# An Antibody Fv Against a Cyanobacterial Copper Chaperone

The starting design is an antibody Fv modelled across the helices and adjoining loops of a copper-binding metallochaperone from Cyanophyceae.

Target: MEFTITVPTIACEVCGQTITKAIQNHDQKAQVAVDIPSKVVSIQTTLSETALKNIITEAGHTPA

Starting design: VH: QVQLQQSGPRLVRPSQTLSLTCAISGDSVTKLFALWNWIRQSPSRGLEWLGYTIYIDKWYNDYAVSVKSRITVNPDTSRNQFTLQLNSVTPEDTALYYCARWFGAGPFDYWGQGTLVTVSS VL: QSALTQPASVSGSPGQSITISCTGTSSNVGYLDAVSWYQQHPDKAPKVLLYYVNKRISGVSSRFSGSKSGNTASLTISGLQAEDQADYHCSSLTSTEEVVFGGGTKLTVL

Structure prediction before any mutation:
Amino acid sequence: MEFTITVPTIACEVCGQTITKAIQNHDQKAQVAVDIPSKVVSIQTTLSETALKNIITEAGHTPA
Amino acid sequence: QVQLQQSGPRLVRPSQTLSLTCAISGDSVTKLFALWNWIRQSPSRGLEWLGYTIYIDKWYNDYAVSVKSRITVNPDTSRNQFTLQLNSVTPEDTALYYCARWFGAGPFDYWGQGTLVTVSS
Amino acid sequence: QSALTQPASVSGSPGQSITISCTGTSSNVGYLDAVSWYQQHPDKAPKVLLYYVNKRISGVSSRFSGSKSGNTASLTISGLQAEDQADYHCSSLTSTEEVVFGGGTKLTVL
Repeated sequence: MEFTITVPTIACEVCGQTITKAIQNHDQKAQVAVDIPSKVVSIQTTLSETALKNIITEAGHTPA
Repeated sequence: QVQLQQSGPRLVRPSQTLSLTCAISGDSVTKLFALWNWIRQSPSRGLEWLGYTIYIDKWYNDYAVSVKSRITVNPDTSRNQFTLQLNSVTPEDTALYYCARWFGAGPFDYWGQGTLVTVSS
Repeated sequence: QSALTQPASVSGSPGQSITISCTGTSSNVGYLDAVSWYQQHPDKAPKVLLYYVNKRISGVSSRFSGSKSGNTASLTISGLQAEDQADYHCSSLTSTEEVVFGGGTKLTVL
């Protein structure tokens, strides 16, 4: 399944890398793309959207 | 509770290397999403961010442009700490040095106690 | 020579409100909402009060509030108390992924 999540607290490349790592810790085969200017995270994963938002929140970010 | 404890010499001669250590308790230097930073404070420049280290799938660093040529921030996982090395110091590097944690989107939520380093001949 | 401009000092009487400004550019304060405010008492490390302009750290009094318009962020302290006498620093992320600070503001409570 594919998800698009806006994360307004993304401000830098390291922020994107930490969010990517957080998601891949729960689904190693997840494909994650982060667009820093738009603050959009695009995810191909078997995880639910609720699980993704919880993972991002635990990483110290705020999903929309 | 996370605590940051600093150590290191307080007097350094010009042209030498300033080295400081920040020991972490209540957290891990490899904690996901934590950036381990050095910040310094002087009357003339106020607070000045210097750089950090973070573990993701490997160690990453970033440094302020003003010190990038002279600075290294290194983790030590066996001792759960990280260090600052600032090479070729001058009296302009005299400052109160802090280590600090930046978690996720920030801010700097935990700070060390500060170490006043004087650079003079 | 600080990247962000703050007034050097402000003063107020107990019970009053004061506002401390933090002015940068479109490359820092105006770039994103990653603006934070730190309180620093003498001989102590800074302590964060606010982040992302107006979000309060848990345990920080609602007397502390923040706002931003364009390239200027503001910290407002209402109901001034003697314990509020301290230095206050703003910070911002920049478009080059650095953290920059204001020069600091000394608040005196008279």

All structures and binding outcomes come from a prediction model's assessment of each interface, not from measurement. Heavy- and light-chain residues carry the prefixes H: and L:, target residues have none, and numbering is sequential along each chain.

H:Ile54, H:Ile56 and H:Tyr60 line the target helix bearing Val14, Gln17, Thr18 and Lys21, while H:Phe33 bridges from it to Ala59 on another helix. H:Phe103 covers Ala59 and Gly60, and H:Ala105 lies against Thr9 and His61, hydrogen-bonding to Gly60 backbone to backbone. L:Tyr52, L:Leu32 and L:Glu97 meet the stretch from Thr9 to Glu13. Each variant is built on and compared with the incumbent, the best design so far.

## 1. L:Y52W

With L:Y52W, the design is predicted to bind better and becomes the incumbent. Tryptophan gives up tyrosine's hydrogen bond to the Thr9 backbone but still rests against that residue, and H:Leu32 gains contact with Lys21 and Ala22. The broader ring or the added heavy-chain packing may outweigh the lost bond.

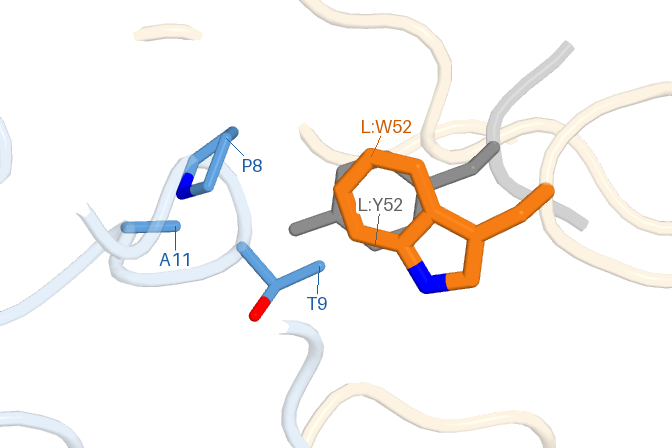
L:Y52W beside Pro8, Thr9 and Ala11, with the old side chain gray, the new one orange and target residues blue. Only one of the repeated predictions is pictured each time, with dashes for its possible hydrogen bonds; the description keeps to bonds found in a majority of the models.

## 2. H:Y52E, H:A105L and L:W52S

Computed binding goes down sharply with H:Y52E, H:A105L and L:W52S, and no reliable pose emerges. Leucine may crowd alanine's site at Gly60, serine removes the ring against Thr9, and glutamate brings charge near the nonpolar Val14. Any of these could contribute.

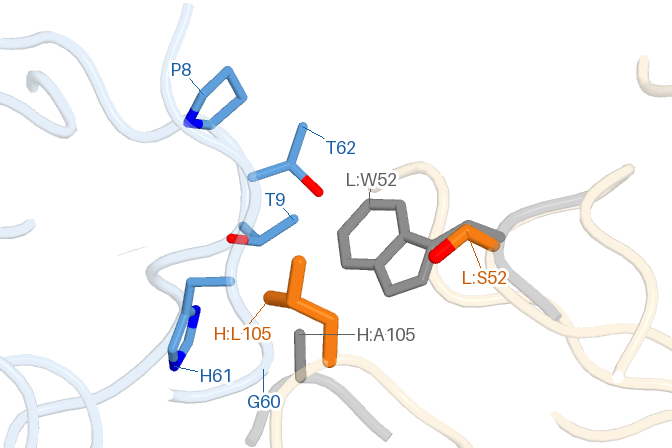
H:A105L and L:W52S laid onto the incumbent's pose, near Thr9, Gly60 and His61.

## 3. H:Y60Q, L:V29I and L:W52Y

Together, H:Y60Q, L:V29I and L:W52Y leave predicted binding about level, so the incumbent stays. H:Gln60 hydrogen-bonds to Gln17 where tyrosine packed, and H:Asp57 forms a salt bridge with Lys21. Perhaps offsetting this, H:Leu32 loses its packing and H:Ile56 leaves Thr18. The restored L:Tyr52 touches Thr9 without its earlier hydrogen bond, and L:Ile29, like valine, makes no lasting contact.

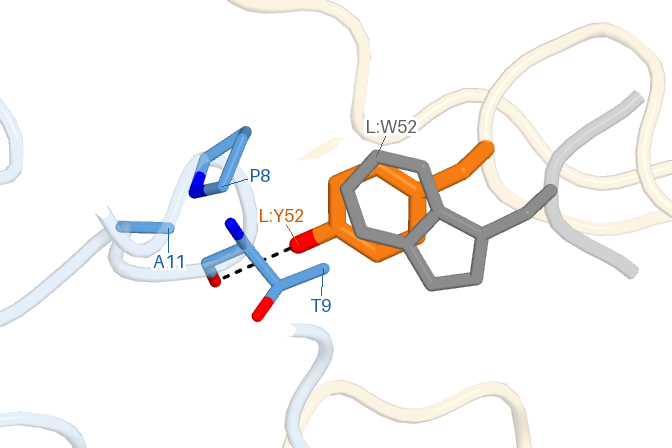
L:W52Y with Pro8, Thr9 and Ala11.

## 4. H:F33V and H:Y60Q

Pairing H:F33V with H:Y60Q is predicted to boost binding, and both changes are kept. Valine in CDR-H1 retains Thr18 and Ala59 but no longer reaches Ala22. The Gln17 hydrogen bond and Lys21 salt bridge appear again, now with H:Leu32 still packed. A smaller side chain may fit better between the helices, though its effect is not isolated.

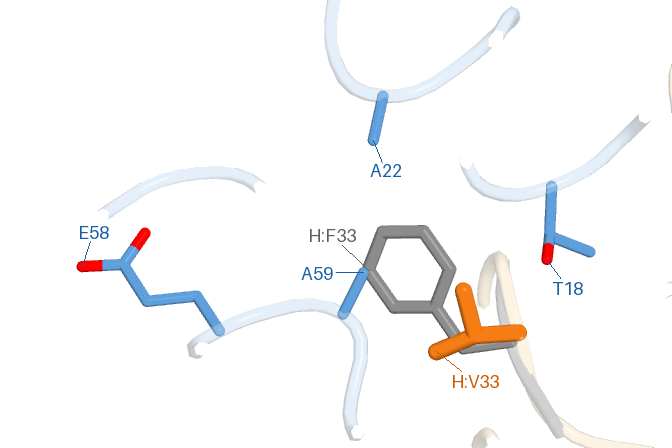
H:F33V among Thr18, Ala22, Glu58 and Ala59.

## 5. H:A105T

The single change H:A105T is predicted to diminish binding greatly. Alanine in CDR-H3 fits against Thr9 and His61 while its backbone bonds to Gly60; with threonine, the complex cannot be placed with confidence. So close an approach probably leaves no room for a branched side chain.

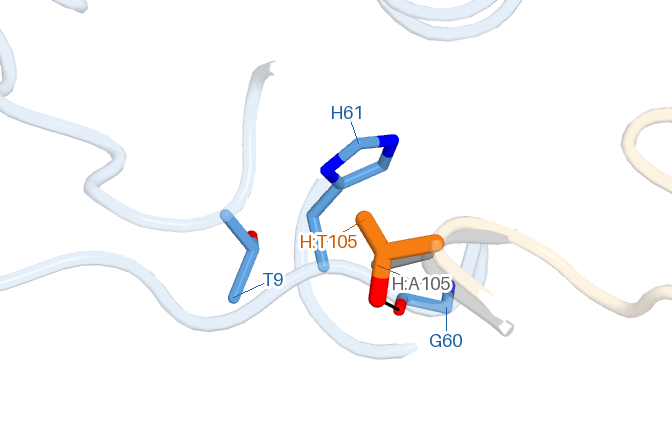
H:A105T next to Thr9, Gly60 and His61.

## 6. H:L35I and L:L32K

The variant carrying H:L35I and L:L32K is predicted to bind worse. H:Ile35 only grazes Val14, as leucine does. L:Lys32 keeps Ala11 and reaches Lys39, possibly an unfavorable meeting of positive charges. Although L:Trp52 gains Ala11, packing is lost between H:Ile56 and Thr18 and between H:Phe103 and Ala59.

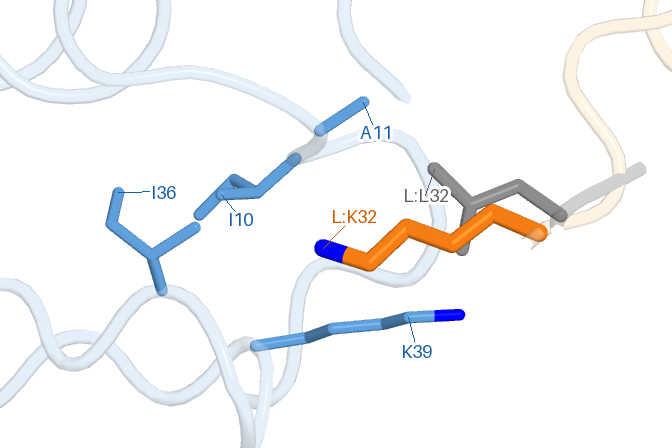
L:L32K with Ile10, Ala11, Ile36 and Lys39.

## 7. H:I54T and H:A105S

With H:I54T and H:A105S, computed binding goes far down. Serine preserves alanine's contacts and adds a hydrogen bond to the Gly60 backbone, while threonine loses only a faint touch on Thr18. The contacts do not explain so large a drop, though burying hydroxyl groups can be costly.

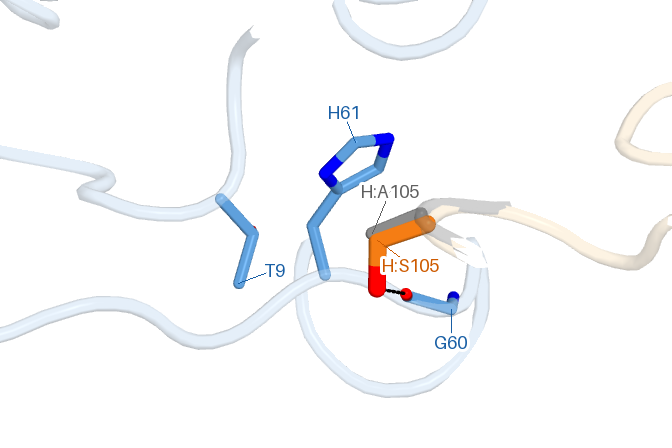
H:A105S beside Thr9, Gly60 and His61.

## 8. H:G104S and L:E97H

Combining H:G104S and L:E97H gives a variant predicted to bind much worse, with no dependable pose. H:Gly104 skims Ala59, Gly60 and His61, where a side chain might crowd the target or reshape the binder's loop. Histidine may also forfeit the hold of L:Glu97, which contacts Cys12 and hydrogen-bonds to the Glu13 backbone.

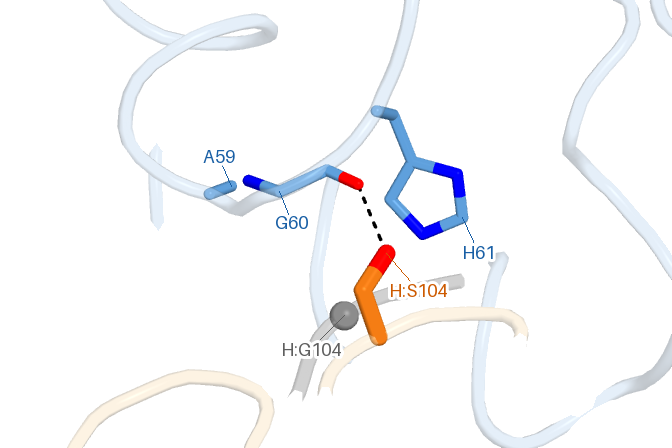
H:G104S alongside Ala59, Gly60 and His61.

## 9. H:I56N, H:F103K and L:L32M

The changes H:I56N, H:F103K and L:L32M are predicted to diminish binding severely. The new contacts are uncertain, but polar groups replace hydrophobic ones over Gln17 and Thr18 and over Ala59 and Gly60. That seems a likelier cause than the milder exchange to methionine at Ala11, although the effects cannot be separated.

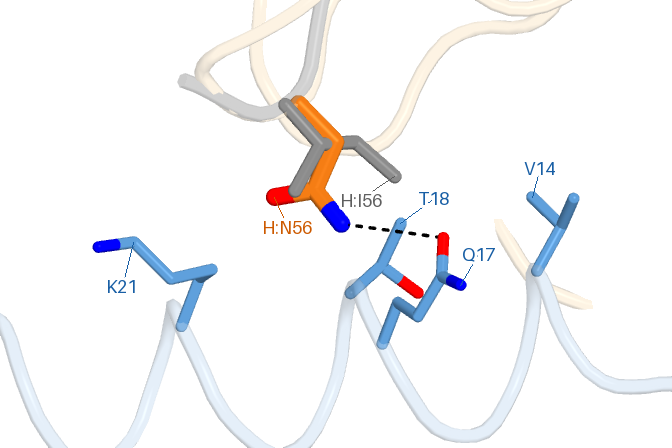
H:I56N facing Val14, Gln17, Thr18 and Lys21.

## 10. H:L32I, H:V33S and L:W52Y

Computed binding goes up with H:L32I, H:V33S and L:W52Y, making this variant the incumbent. H:Ser33 keeps valine's packing and hydrogen-bonds to Thr18 and the Ala59 backbone, linking the helices. L:Tyr52 regains its bond to the Thr9 backbone, whereas H:Ile32 trades packing at Lys21 and Ala22 for glancing contacts. The polar gains plausibly outweigh that loss.

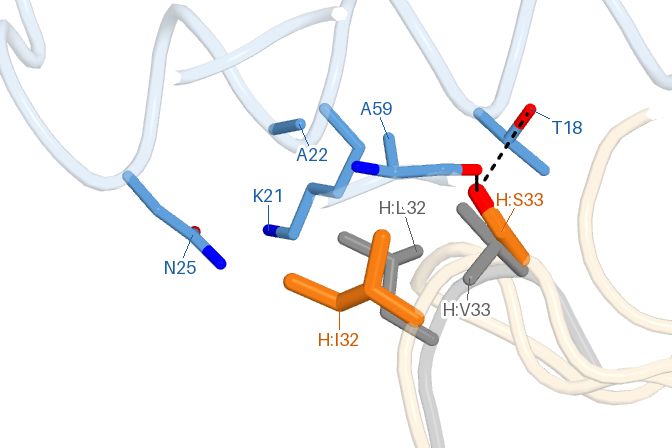
H:L32I and H:V33S with Thr18, Lys21, Ala22, Asn25 and Ala59.

## 11. H:Y52S, H:Q60N and L:Y52Q

With H:Y52S, H:Q60N and L:Y52Q, the Fv is predicted to bind worse. Asparagine, a carbon shorter than glutamine, loses the Gln17 hydrogen bond. L:Gln52 touches Thr9 without bonding to it, and H:Ser52 loses tyrosine's slight contact with Val14. Elsewhere, H:Leu35 gains Val14, H:Ile56 exchanges Gln17 for Lys21, and L:Glu97 nears the like charge of Glu13. Lost bonds and repulsion may both matter.

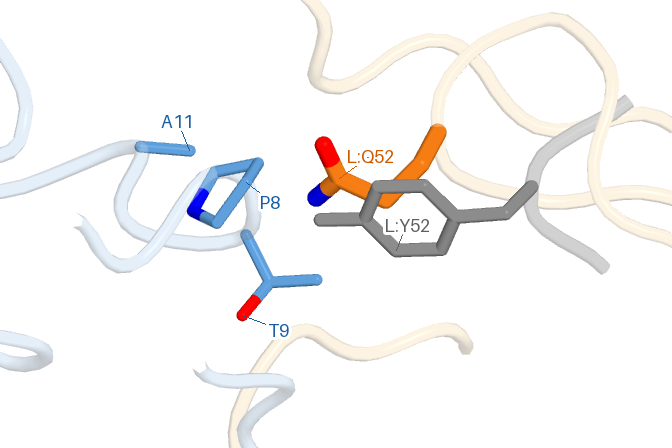
L:Y52Q near Pro8, Thr9 and Ala11.

## 12. H:I32S, H:F103K and H:A105S

Introducing H:I32S, H:F103K and H:A105S sends computed binding steeply down. New hydrogen bonds form to Thr18, Glu58 and Gly60, respectively, but the aromatic cover on Ala59 and Gly60 disappears. H:Ser33 also loses its hydrogen bonds and its packing against Thr18. The new bonds apparently cannot repay these losses.

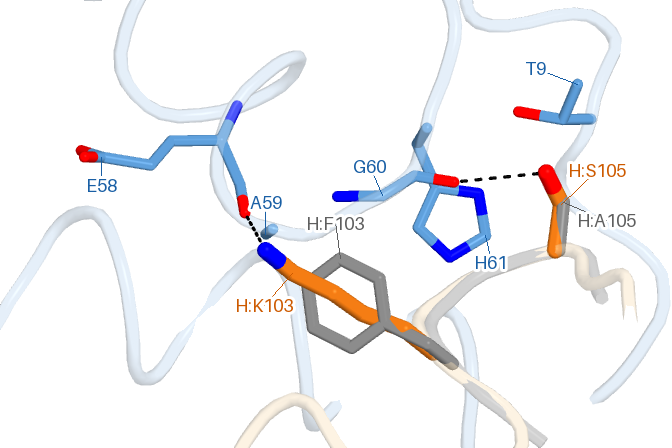
H:A105S and H:F103K with Thr9 and Glu58 through His61.

## 13. H:I32Q and H:Y52E

A variant with H:I32Q and H:Y52E is predicted to bind far worse and has no trustworthy pose. Both original residues only brush the target, so their contacts explain little. H:Y52E also features in variant 2, suggesting that charge near Val14, or loss of a ring supporting the antibody's own loops, is poorly tolerated.

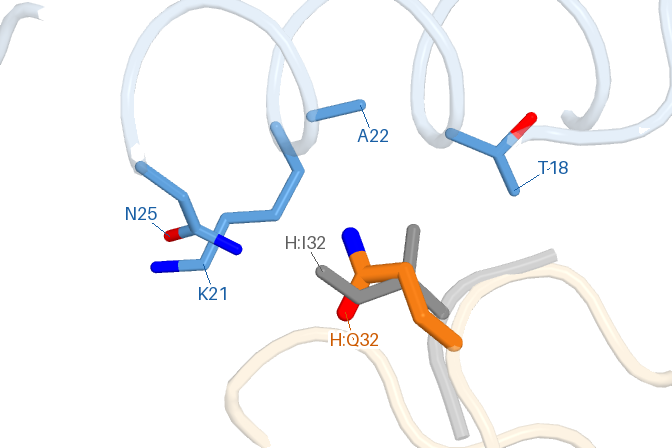
H:I32Q beside Thr18, Lys21, Ala22 and Asn25.

## 14. H:D57N

Predicted binding is essentially unchanged by H:D57N, and the incumbent keeps aspartate. Asparagine still lies against Lys21 and replaces the salt bridge with a hydrogen bond. A neutral polar partner appears sufficient for this lysine.

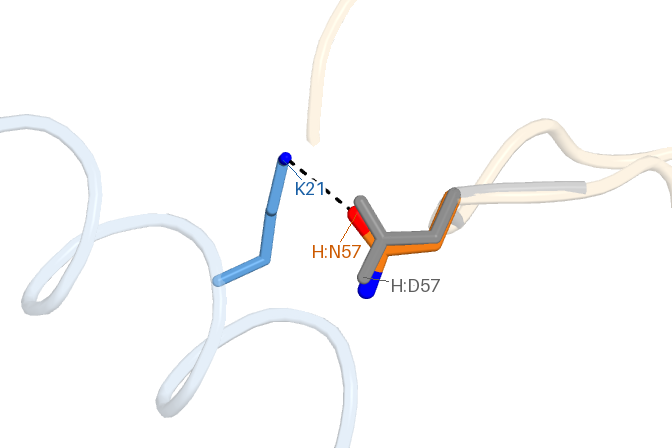
H:D57N facing Lys21.

## 15. L:L32V and L:Y52W

Together, L:L32V and L:Y52W are predicted to boost binding, and both are retained. Valine exchanges leucine's packing against Ala11 for light touches on Ala11 and Lys39, while tryptophan keeps Thr9 without the hydrogen bond. These contacts show no obvious gain, but the outcome agrees with variant 1, where tryptophan helps on its own.

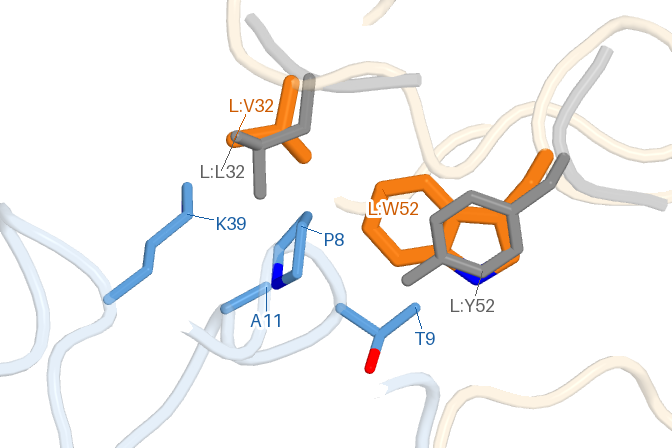
L:Y52W and L:L32V with Pro8, Thr9, Ala11 and Lys39.

## What the target asks of a binder

Variant 15 is the best overall and is predicted to bind far better than the start, with a confidently modelled interface. It carries H:L32I, H:F33S, H:Y60Q, L:L32V and L:Y52W.

Final design: VH: QVQLQQSGPRLVRPSQTLSLTCAISGDSVTKISALWNWIRQSPSRGLEWLGYTIYIDKWQNDYAVSVKSRITVNPDTSRNQFTLQLNSVTPEDTALYYCARWFGAGPFDYWGQGTLVTVSS VL: QSALTQPASVSGSPGQSITISCTGTSSNVGYVDAVSWYQQHPDKAPKVLLYWVNKRISGVSSRFSGSKSGNTASLTISGLQAEDQADYHCSSLTSTEEVVFGGGTKLTVL

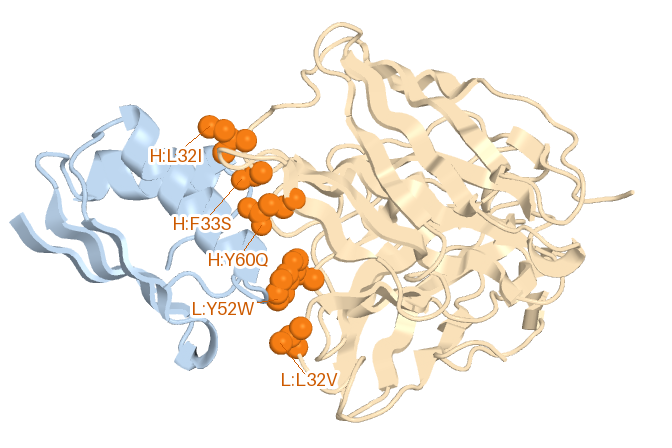
The whole final complex, with the target pale blue, the binder pale orange and side chains that differ from the start as orange spheres.

The predictions favor a close CDR-H3 fit around Gly60: alanine at H:105, glycine beside it, and the ring of H:Phe103 over Ala59. Along the helices, they favor a small hydroxyl side chain at H:33, hydrophobic packing at H:56, glutamine's reach to Gln17 at H:60, and either aspartate or asparagine at H:57 for Lys21. In the light chain, they favor an aromatic at L:52 against Thr9, especially tryptophan, with a nonpolar residue at L:32 and L:Glu97 kept at Cys12 and the Glu13 backbone.

The clearest thing to avoid is added bulk at H:105. Glutamate at H:52 and lysine at H:103 or L:32 also accompany weaker predicted binding, although these warnings, like most of the preferences, rest on changes made in combination.